Minibinder design against a Streptomycetaceae Uma2 family endonuclease

Target sequence: MRTGPFLCSAPGGGVRSYDARVEILDGEIIVQAGPMMLHDLPGRKLVRETPEPFEAWNGRRVLIGEEDKPRPDAVVIRARDWSDGMRDVPSSIVLAVFEVVSGGWVAVRRDYEDKRGKYQDAGIPVYVIIDPRIGEWLVLRLEGGKYEESDRGLFGEPIRLPEPLGYTVPTLSYHRYPAGS

Starting binder sequence: DDDDDDDDDDDDDEEEFEINKPEKEEIVKKLSKIMRKNGITILKVKIKENKKDNIARLRITYVPAGSSKPKVLRLKFLSGFAAKAFYNLLKNQ

The two are predicted to dock like this:
């Protein structure tokens, strides 16, 4: 019997006050509070809009190694590569990772530097950083073992994903964080 | 025989971190209870705050069930809200 992907959504007064997001980086358990819905909007849109033969999944741990199990906002895999028994996603089947930047310099460093290195070393072909702080996106493509910039743009401009994906992601529905966030 | 001393500790934090002091004690207490219930021996618990980075770190030195070798569990809370969310998660255990 399969449980739904939203089993961890908690009820209660101030629903987000009970949500914790957990990942492992360099053997350290990183704990974050559940974000605003606006942070989760791009990942939600990816789930709806990613074309066959690809499929986007939110909130899944990516198994890079014993000390590195990040939980990116979205991963893209080929639809045929997952099975009913799978909970976490082996890095070997991940075609793209999407990270949506939270506020604060620690979060920025994590996405632009720390996780960039982890995904690169894991051999993940495409890494996309969506930055609602400044209304921008960045696409990195693995070339000879290193991420190189493939494209960048502003919210409203479609994200052009390189091979092995080769499709575009609309961003007209993406929003910057409100002032004072 | 692992060298797990306090190299990661940062004790020059001057900014307020929003982890409520009672919640900090309760996180340690609750997590320790769960670990002991599962046969884990707790040797040392440290918690430190870095107000400049708005983070808190929790470090627990423990011995797994059926083992004689200590290990270190390291947690990093990226905000006071993260610590509060984690405490509430533990409370439901």
């Amino acid at each position: 019997m399969r449980t739904g992907p939203f089993l961890c959504s908690a009820p209660g007064g101030g629903v987000r006050s009970y949500d914790a997001r957990v990942e492992i980086l360099d053997g350290e358990i990183i704990v974050q509070a559940g974000p605003m819905m606006l942070h989760d909007l791009p990942g939600r849109k990816l789930v709806r809009e990613t074309p066959e033969p690809f499929e986007a999944w939110n909130g899944r741990r990516v198994l890079i190694g014993e000390e590195d199990k990040p939980r990116p906002d979205a991963v893209v895999i080929r639809a045929r590569d997952w099975s009913d028994g799978m909970r976490d996603v082996p890095s070997s089947i991940v075609l793209a990772v999407f990270e949506v930047v939270s506020g604060g310099w620690v979060a920025v460093r994590r996405d632009y530097e720390d996780k960039r290195g982890k995904y690169q070393d894991a051999g993940i072909p495409v890494y996309v950083i969506i930055d609602p702080r400044i209304g921008e996106w960045l696409v990195l493509r693995l070339e000879g073992g290193k991420y190189e910039e493939s494209d960048r743009g502003l919210f409203g401009e479609p994200i052009r994903l390189p091979e092995p994906l080769g499709y575009t992601v609309p961003t007209l529905s993406y929003h910057r964080y409100p002032a004072g966030s | 025989d692992d060298d797990d001393d306090d190299d990661d500790d940062d004790d020059d934090d001057e900014e307020e971190f929003e982890i409520n002091k009672p919640e900090k004690e309760e996180i340690v207490k609750k997590l320790s209870k769960i670990m002991r219930k599962n046969g884990i021996t707790i040797l040392k618990v440290k918690i430190k705050e870095n107000k400049k980075d708005n983070i808190a770190r929790l470090r627990i030195t423990y011995v797994p069930a059926g083992s004689s070798k200590p290990k270190v569990l390291r947690l990093k809370f990226l905000s006071g809200f993260a610590a509060k969310a984690f405490y509430n998660l533990l409370k439901n255990q």

All structures and effects on binding described here come from computation, not from experiment.

The variant combining D53Y, R74Q, L75S and K76N is expected to be a much weaker binder than the starting design, which serves as the reference. It cannot be placed reliably on the target. In the reference, binder residues 74 to 76 lie in strand 3, which pairs through its backbone with target Ile29 and Val31, while loop residue Asp53 only grazes target Val106. Shorter polar side chains on the strand may give up useful cover of target Glu28, Ile29 and Ile30.

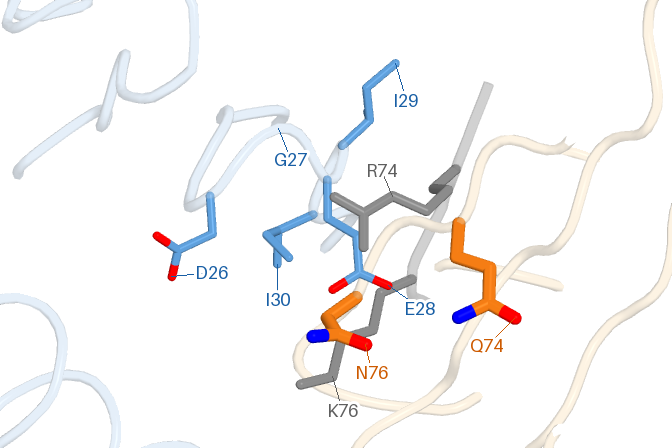
K76N and R74Q, overlaid on the reference pose near target Asp26 to Ile30, with old side chains gray, new ones orange and target residues blue. In every panel, a dashed line is a polar contact in that particular model; the text goes by what most predictions agree on, which may be fewer bonds.

Together, R74Q, F81Y, A82H and K84S are predicted to diminish binding greatly, and no dependable complex emerges. In the reference, binder Arg74 hydrogen-bonds to the backbone of target Asp26 and lies against Glu28, an acidic patch that suits a positive charge. The other substitutions fall in helix 2, where Ala82 fits against target Val31 and Gln32 and histidine may be too bulky.

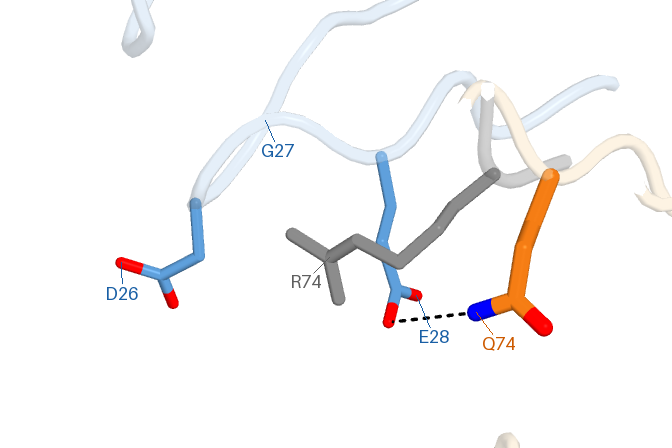
R74Q beside target Asp26, Gly27 and Glu28.

D53F, R74Q, F81Y and N88Y make a far poorer predicted binder, again without a well-defined pose. The new aromatic side chains replace binder residues that touch the target lightly or not at all. The recurrence of R74Q casts suspicion on losing the arginine, although other substitutions accompany it each time.

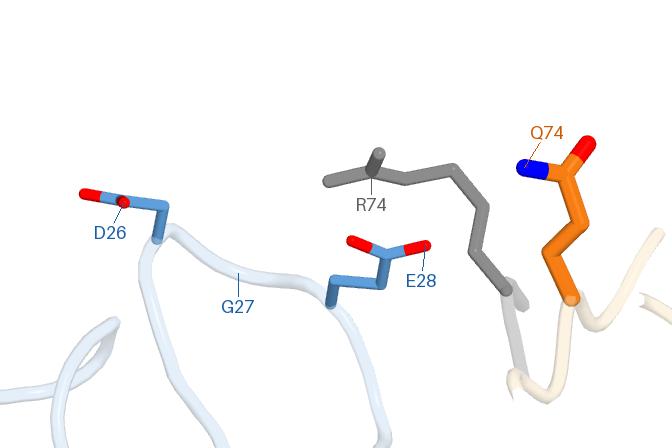
R74Q with target residues Asp26 to Glu28.

The set D53L, K76I, L78F and A82V is expected to hurt badly. This variant keeps Arg74, yet its position on the target is also uncertain. Binder Leu78, just past strand 3, normally rests on target Ile30 and Gln32 and hydrogen-bonds through its backbone to Val31. Enlarging both it and nearby Ala82 could crowd the end of the paired strands.

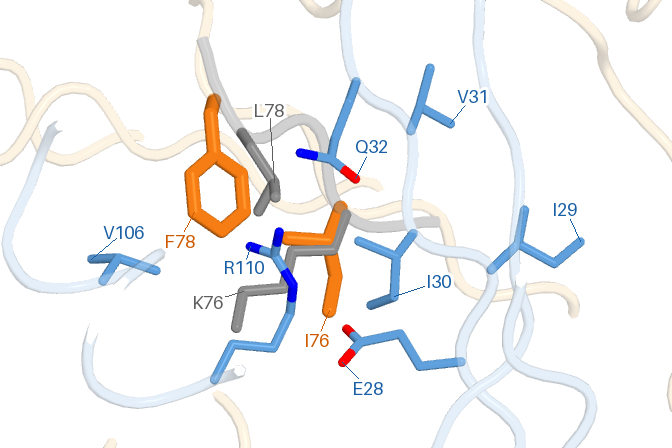
K76I and L78F, overlaid on the reference pose, with target Glu28 to Gln32, Val106 and Arg110.

With R57Q, A85R, F86R and N88H, the design is expected to be a much weaker binder. No trustworthy pose is found. Glutamine cannot keep the salt bridge from binder Arg57, in strand 2, to target Glu28. In helix 2, long charged side chains replace Ala85 and Phe86, which make nonpolar contacts with target Ala20 and Val31, respectively. Either change in chemistry could be costly.

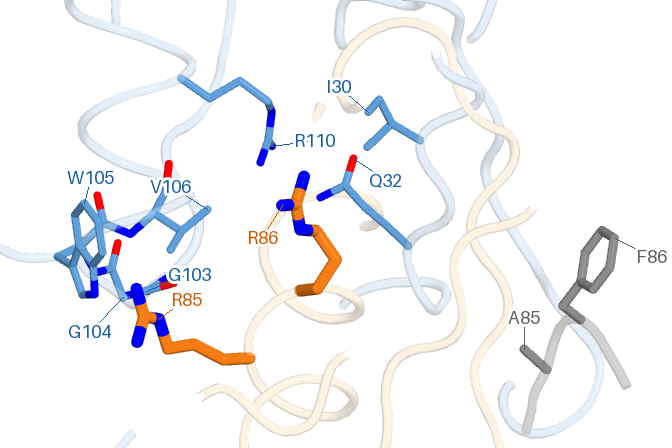
A85R and F86R, overlaid on the reference pose, with target Ile30, Gln32, Gly103 to Val106 and Arg110.

K52I, L75W, L78N and F81M are predicted to diminish binding sharply, leaving the binding mode unresolved. Tryptophan may be too large where binder Leu75 meets target Ile29, and asparagine is a poor match for the nonpolar Ile30 beside binder position 78. Binder Lys52 and Phe81 have little target contact to lose.

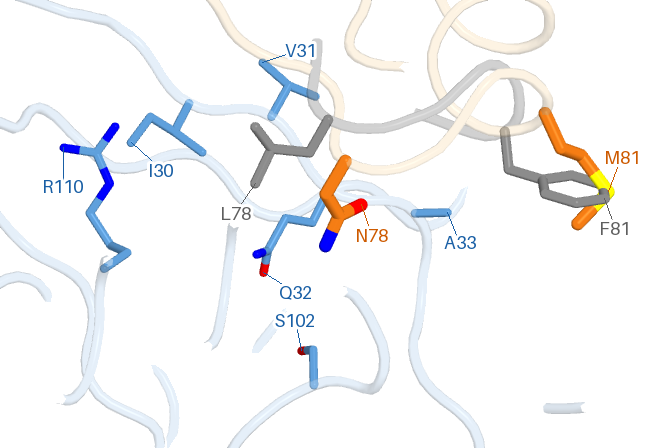
L78N and F81M near target Ile30 to Ala33, Ser102 and Arg110.

The variant with E26D, M35F, I40E and K76L is a better predicted binder and becomes the reference. Binder Phe35, in helix 1, reaches target Phe6, and loop residue Glu40 forms a salt bridge with target Arg2; neither position had a steady contact before. Binder Leu76 keeps the lysine's contacts with target Glu28 and Ile30 and its backbone pairing, so a charge is apparently unnecessary there. Binder Asp26 makes no lasting target contact.

The pose also shifts. Binder Ile55 now meets target Val106, Phe81 settles against Ala33, and Ala82 gains a backbone hydrogen bond to Tyr18. Binder Ala82 and Phe86 leave target Val31, and Ala85 leaves Ala20. The gain cannot be assigned to any one substitution.

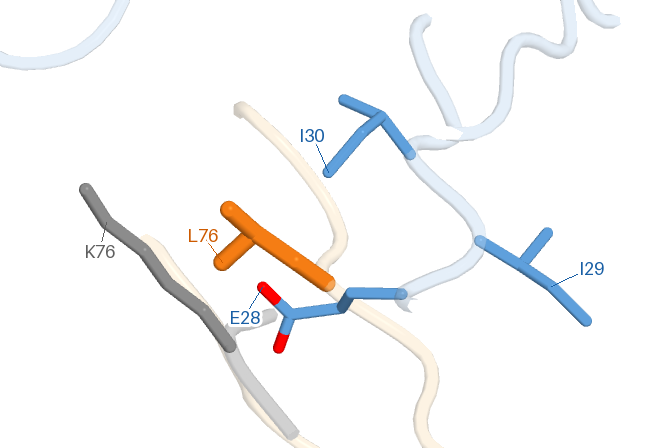
K76L alongside target Glu28, Ile29 and Ile30.

L75F alone is predicted to boost binding and is carried into the reference. Like the leucine, the new phenylalanine in strand 3 lies against target Ile29, while binder Phe86 loses its contact with target Tyr18. The contacts do not explain the gain, though the larger ring may fill this hydrophobic space more completely.

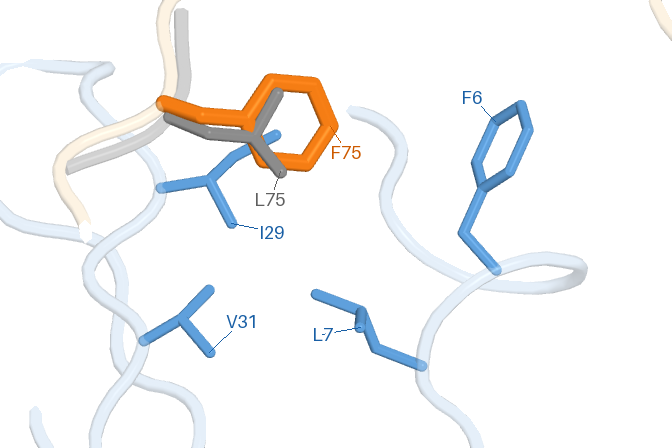
L75F among target Phe6, Leu7, Ile29 and Val31.

Combining E40L, D53V, R57E and L90V gives a far poorer predicted binder. Binder position 40 loses its salt bridge to target Arg2, and position 57 loses its bridge to Glu28, which the new glutamate may repel. Binder Asp53 hydrogen-bonds to target Trp105 in the reference, whereas valine merely brushes that residue. Val90 gives up the leucine's slight contact with target Phe6. The pose moves, separating binder Ile34 from target Phe6 and binder Phe86 from Leu7.

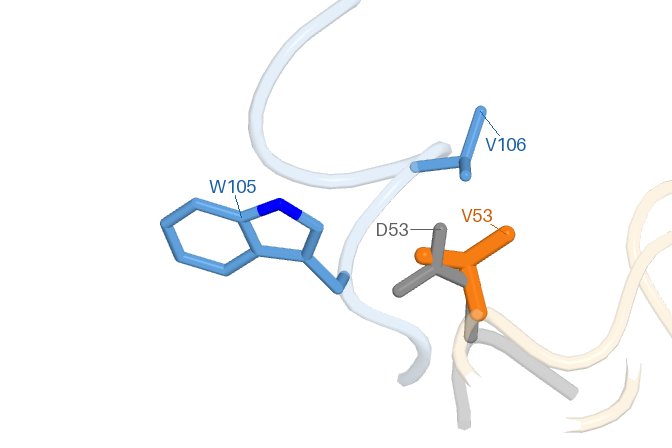
D53V next to target Trp105 and Val106.

N38Y, Y62E, L76M and F77Y are expected to hurt considerably, and the complex can no longer be modelled with confidence. Binder Asn38 and Tyr62 only skim target Arg2 in the reference, while Leu76 and Phe77 belong to the pairing strand. Phe77 rests on target Val31, a nonpolar side chain that offers a tyrosine hydroxyl no partner. Tyr62 could also matter to the binder's own fold.

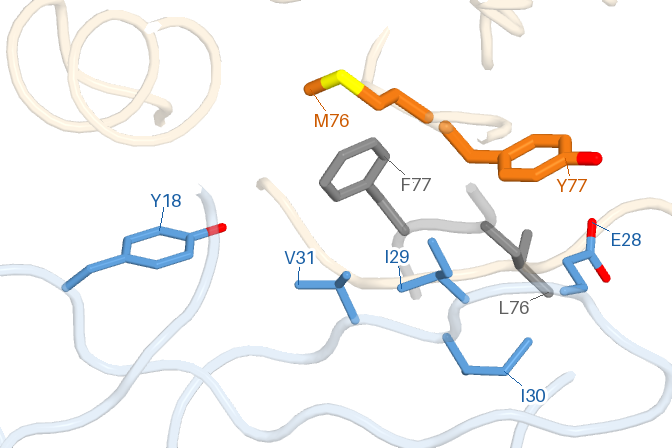
L76M and F77Y, overlaid on the reference pose, with target Tyr18 and Glu28 to Val31.

A variant carrying L31I, D53E, A83F and A85N is expected to be a stronger binder, and it takes over as the reference. Binder Ile31 keeps the leucine's contact with target Phe6, and Ile60 in strand 2 joins it there. Glu53 trades the aspartate's interactions with target Trp105 for contact with Val106. In helix 2, Phe83 has no steady target contact, Asn85 only grazes target Tyr18, Asp19 and Ala33 where alanine sat against Tyr18, and Phe86 leaves target Leu7. Fuller enclosure of target Phe6 may contribute, but the source of the gain is unclear.

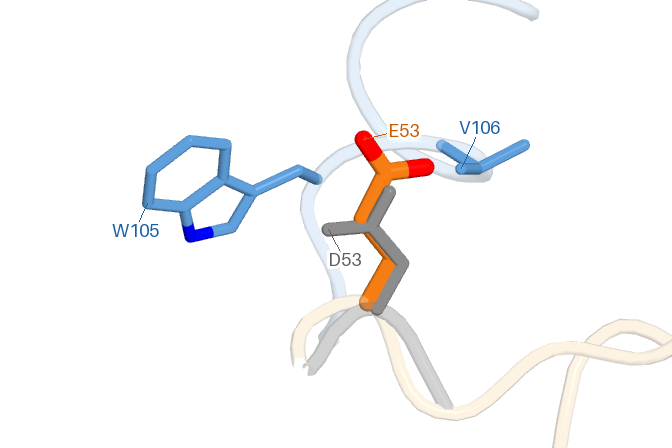
D53E beside target Trp105 and Val106.

Introducing F35I, R74I, F77K and N85K is predicted to diminish binding severely. No reliable pose remains. The binder gives up the aromatic ring against target Phe6 and the arginine beside Asp26 and Glu28. Lysine at binder position 77 also puts a charge where phenylalanine covered target Val31, which is likely to be unfavorable.

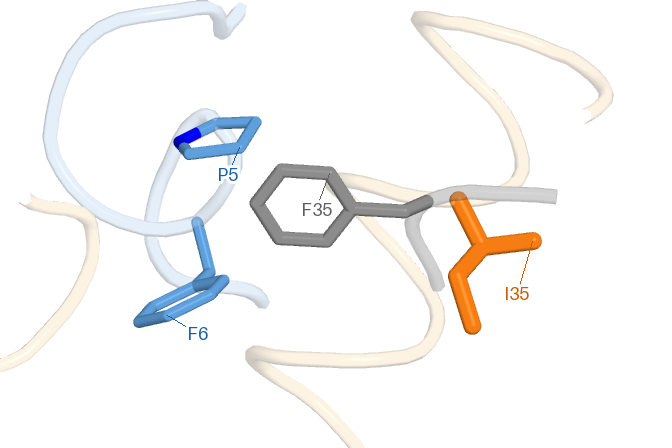
F35I, overlaid on the reference pose, with target Pro5 and Phe6.

I60V, L78W, A82V and N85Q yield a much poorer predicted binder. The shorter binder Val60 no longer reaches target Phe6. Trp78 retains the contacts with target Ile30, Val31 and Gln32 but exchanges the leucine's contacts with Val106 and Arg110 for one with Ala107. Binder Val82 adds contact with target Val31 and a backbone hydrogen bond to Tyr18, and Gln85 leans on Tyr18, while Phe81 loses target Ala33. The new contacts apparently do not make up for the lost ones.

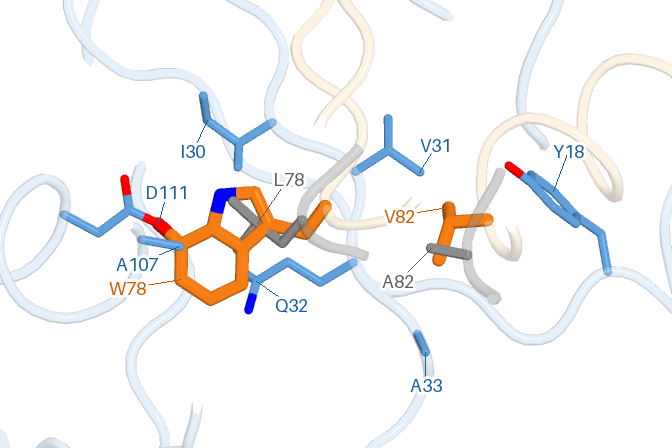
L78W and A82V with target Tyr18, Ile30 to Ala33, Ala107 and Asp111.

With R74I, F75L, L76A and F77Y, the design is expected to be a far weaker binder, and its placement is uncertain. All these substitutions lie in strand 3. Binder Phe75 touches target Phe6, Leu7 and Ile29 in the current reference, and Leu76 covers Glu28 and Ile30. Shrinking both probably leaves gaps on either face of the paired strands, in addition to the loss of Arg74 and the hydroxyl added at position 77.

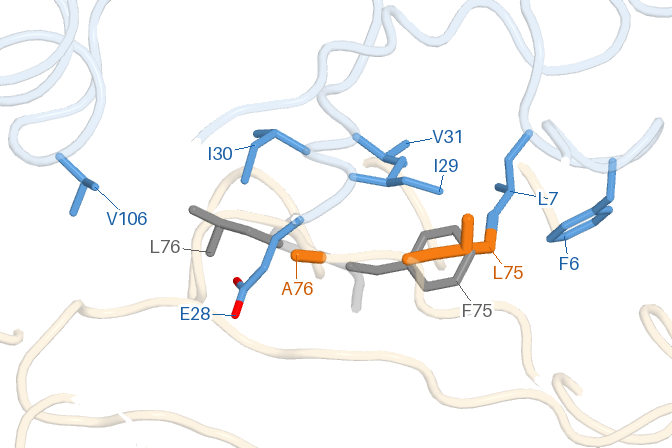
L76A and F75L near target Phe6, Leu7, Glu28 to Val31 and Val106.

L89A leaves predicted binding about the same, so the reference keeps its leucine. Alanine at this helix 2 position still touches target Tyr18, suggesting that the rest of the leucine side chain adds little.

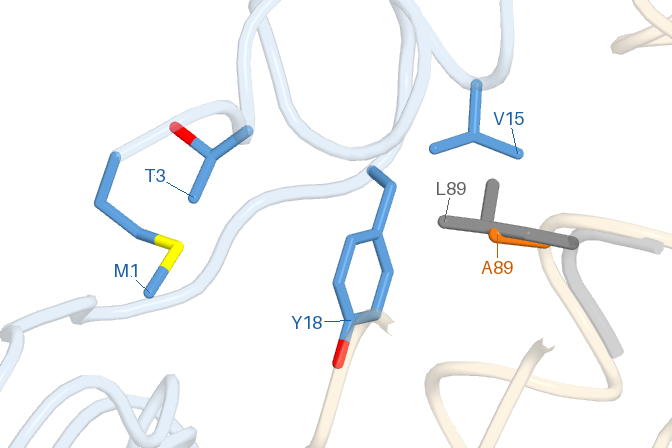
L89A with target Met1, Thr3, Val15 and Tyr18.

The combination F77Y, A82K, N85D and F86Y is expected to hurt a great deal. Binder Tyr77 still meets target Val31, but the substituted helix 2 residues all disengage: position 82 from target Gln32 and Ala33, position 85 from its light contacts around Tyr18, and position 86 from Phe6. The pose shifts, bringing binder Leu73 to target Thr3 and pulling Ile31 and Ile60 off Phe6. Added charges and hydroxyls seem ill suited to this largely nonpolar face.

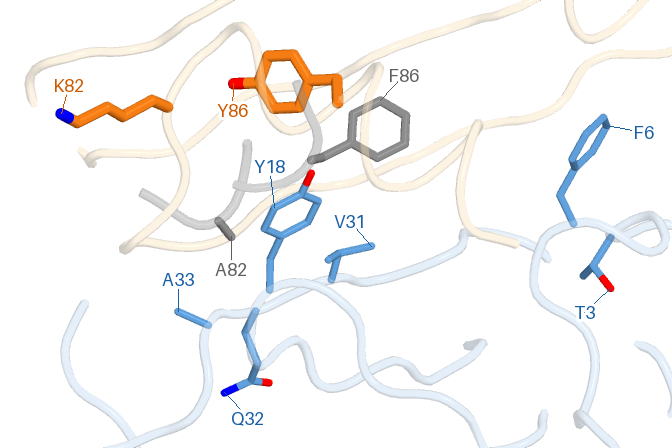
F86Y and A82K with target Thr3, Phe6, Tyr18 and Val31 to Ala33.

The best design carries E26D, L31I, M35F, I40E, D53E, L75F, K76L, A83F and A85N. It is a far better predicted binder than the starting design, and its interface is modelled with confidence.

Final binder sequence: DDDDDDDDDDDDDEEEFEINKPEKEDIVKKISKIFRKNGETILKVKIKENKKENIARLRITYVPAGSSKPKVLRFLFLSGFAFKNFYNLLKNQ

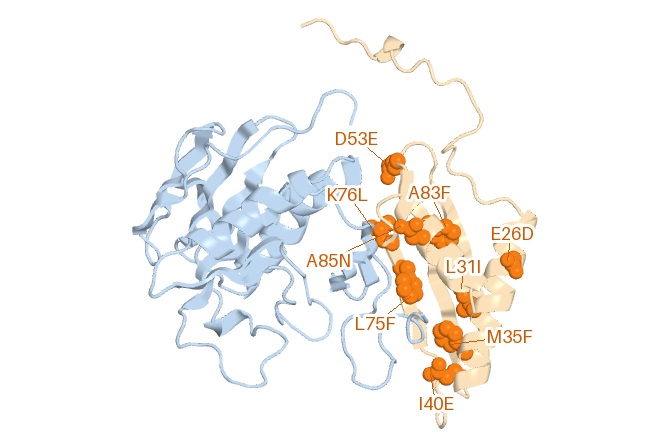
The whole final complex, with the target pale blue, the binder pale orange and side chains that differ from the start shown as orange spheres.

The predictions favor a binder that pairs its backbone with target Ile29 and Val31 and covers that strand with hydrophobic side chains: phenylalanine at binder positions 75 and 77, and leucine at 76 and 78. They also favor a nonpolar pocket for target Phe6, built from binder Ile31, Ile34, Phe35, Ile60, Phe75 and Phe86. Positive charge suits the acidic end of the target strand, where binder Arg57 meets Glu28 and Arg74 meets Asp26 and Glu28. Binder Glu53, Ile55 and Leu78 cover target Val106, Phe81 rests on Ala33, and a small Ala82 fits against Gln32 and Ala33. Binder position 89 accepts leucine or alanine against target Tyr18.

The predictions disfavor replacing either arginine, enlarging binder positions 78 or 82, putting hydroxyls or charges at 77 or 86, and trimming the side chains around target Phe6. These cautions are inferred from variants with several substitutions at once; only the predicted gain from L75F and the tolerance of L89A rest on single substitutions.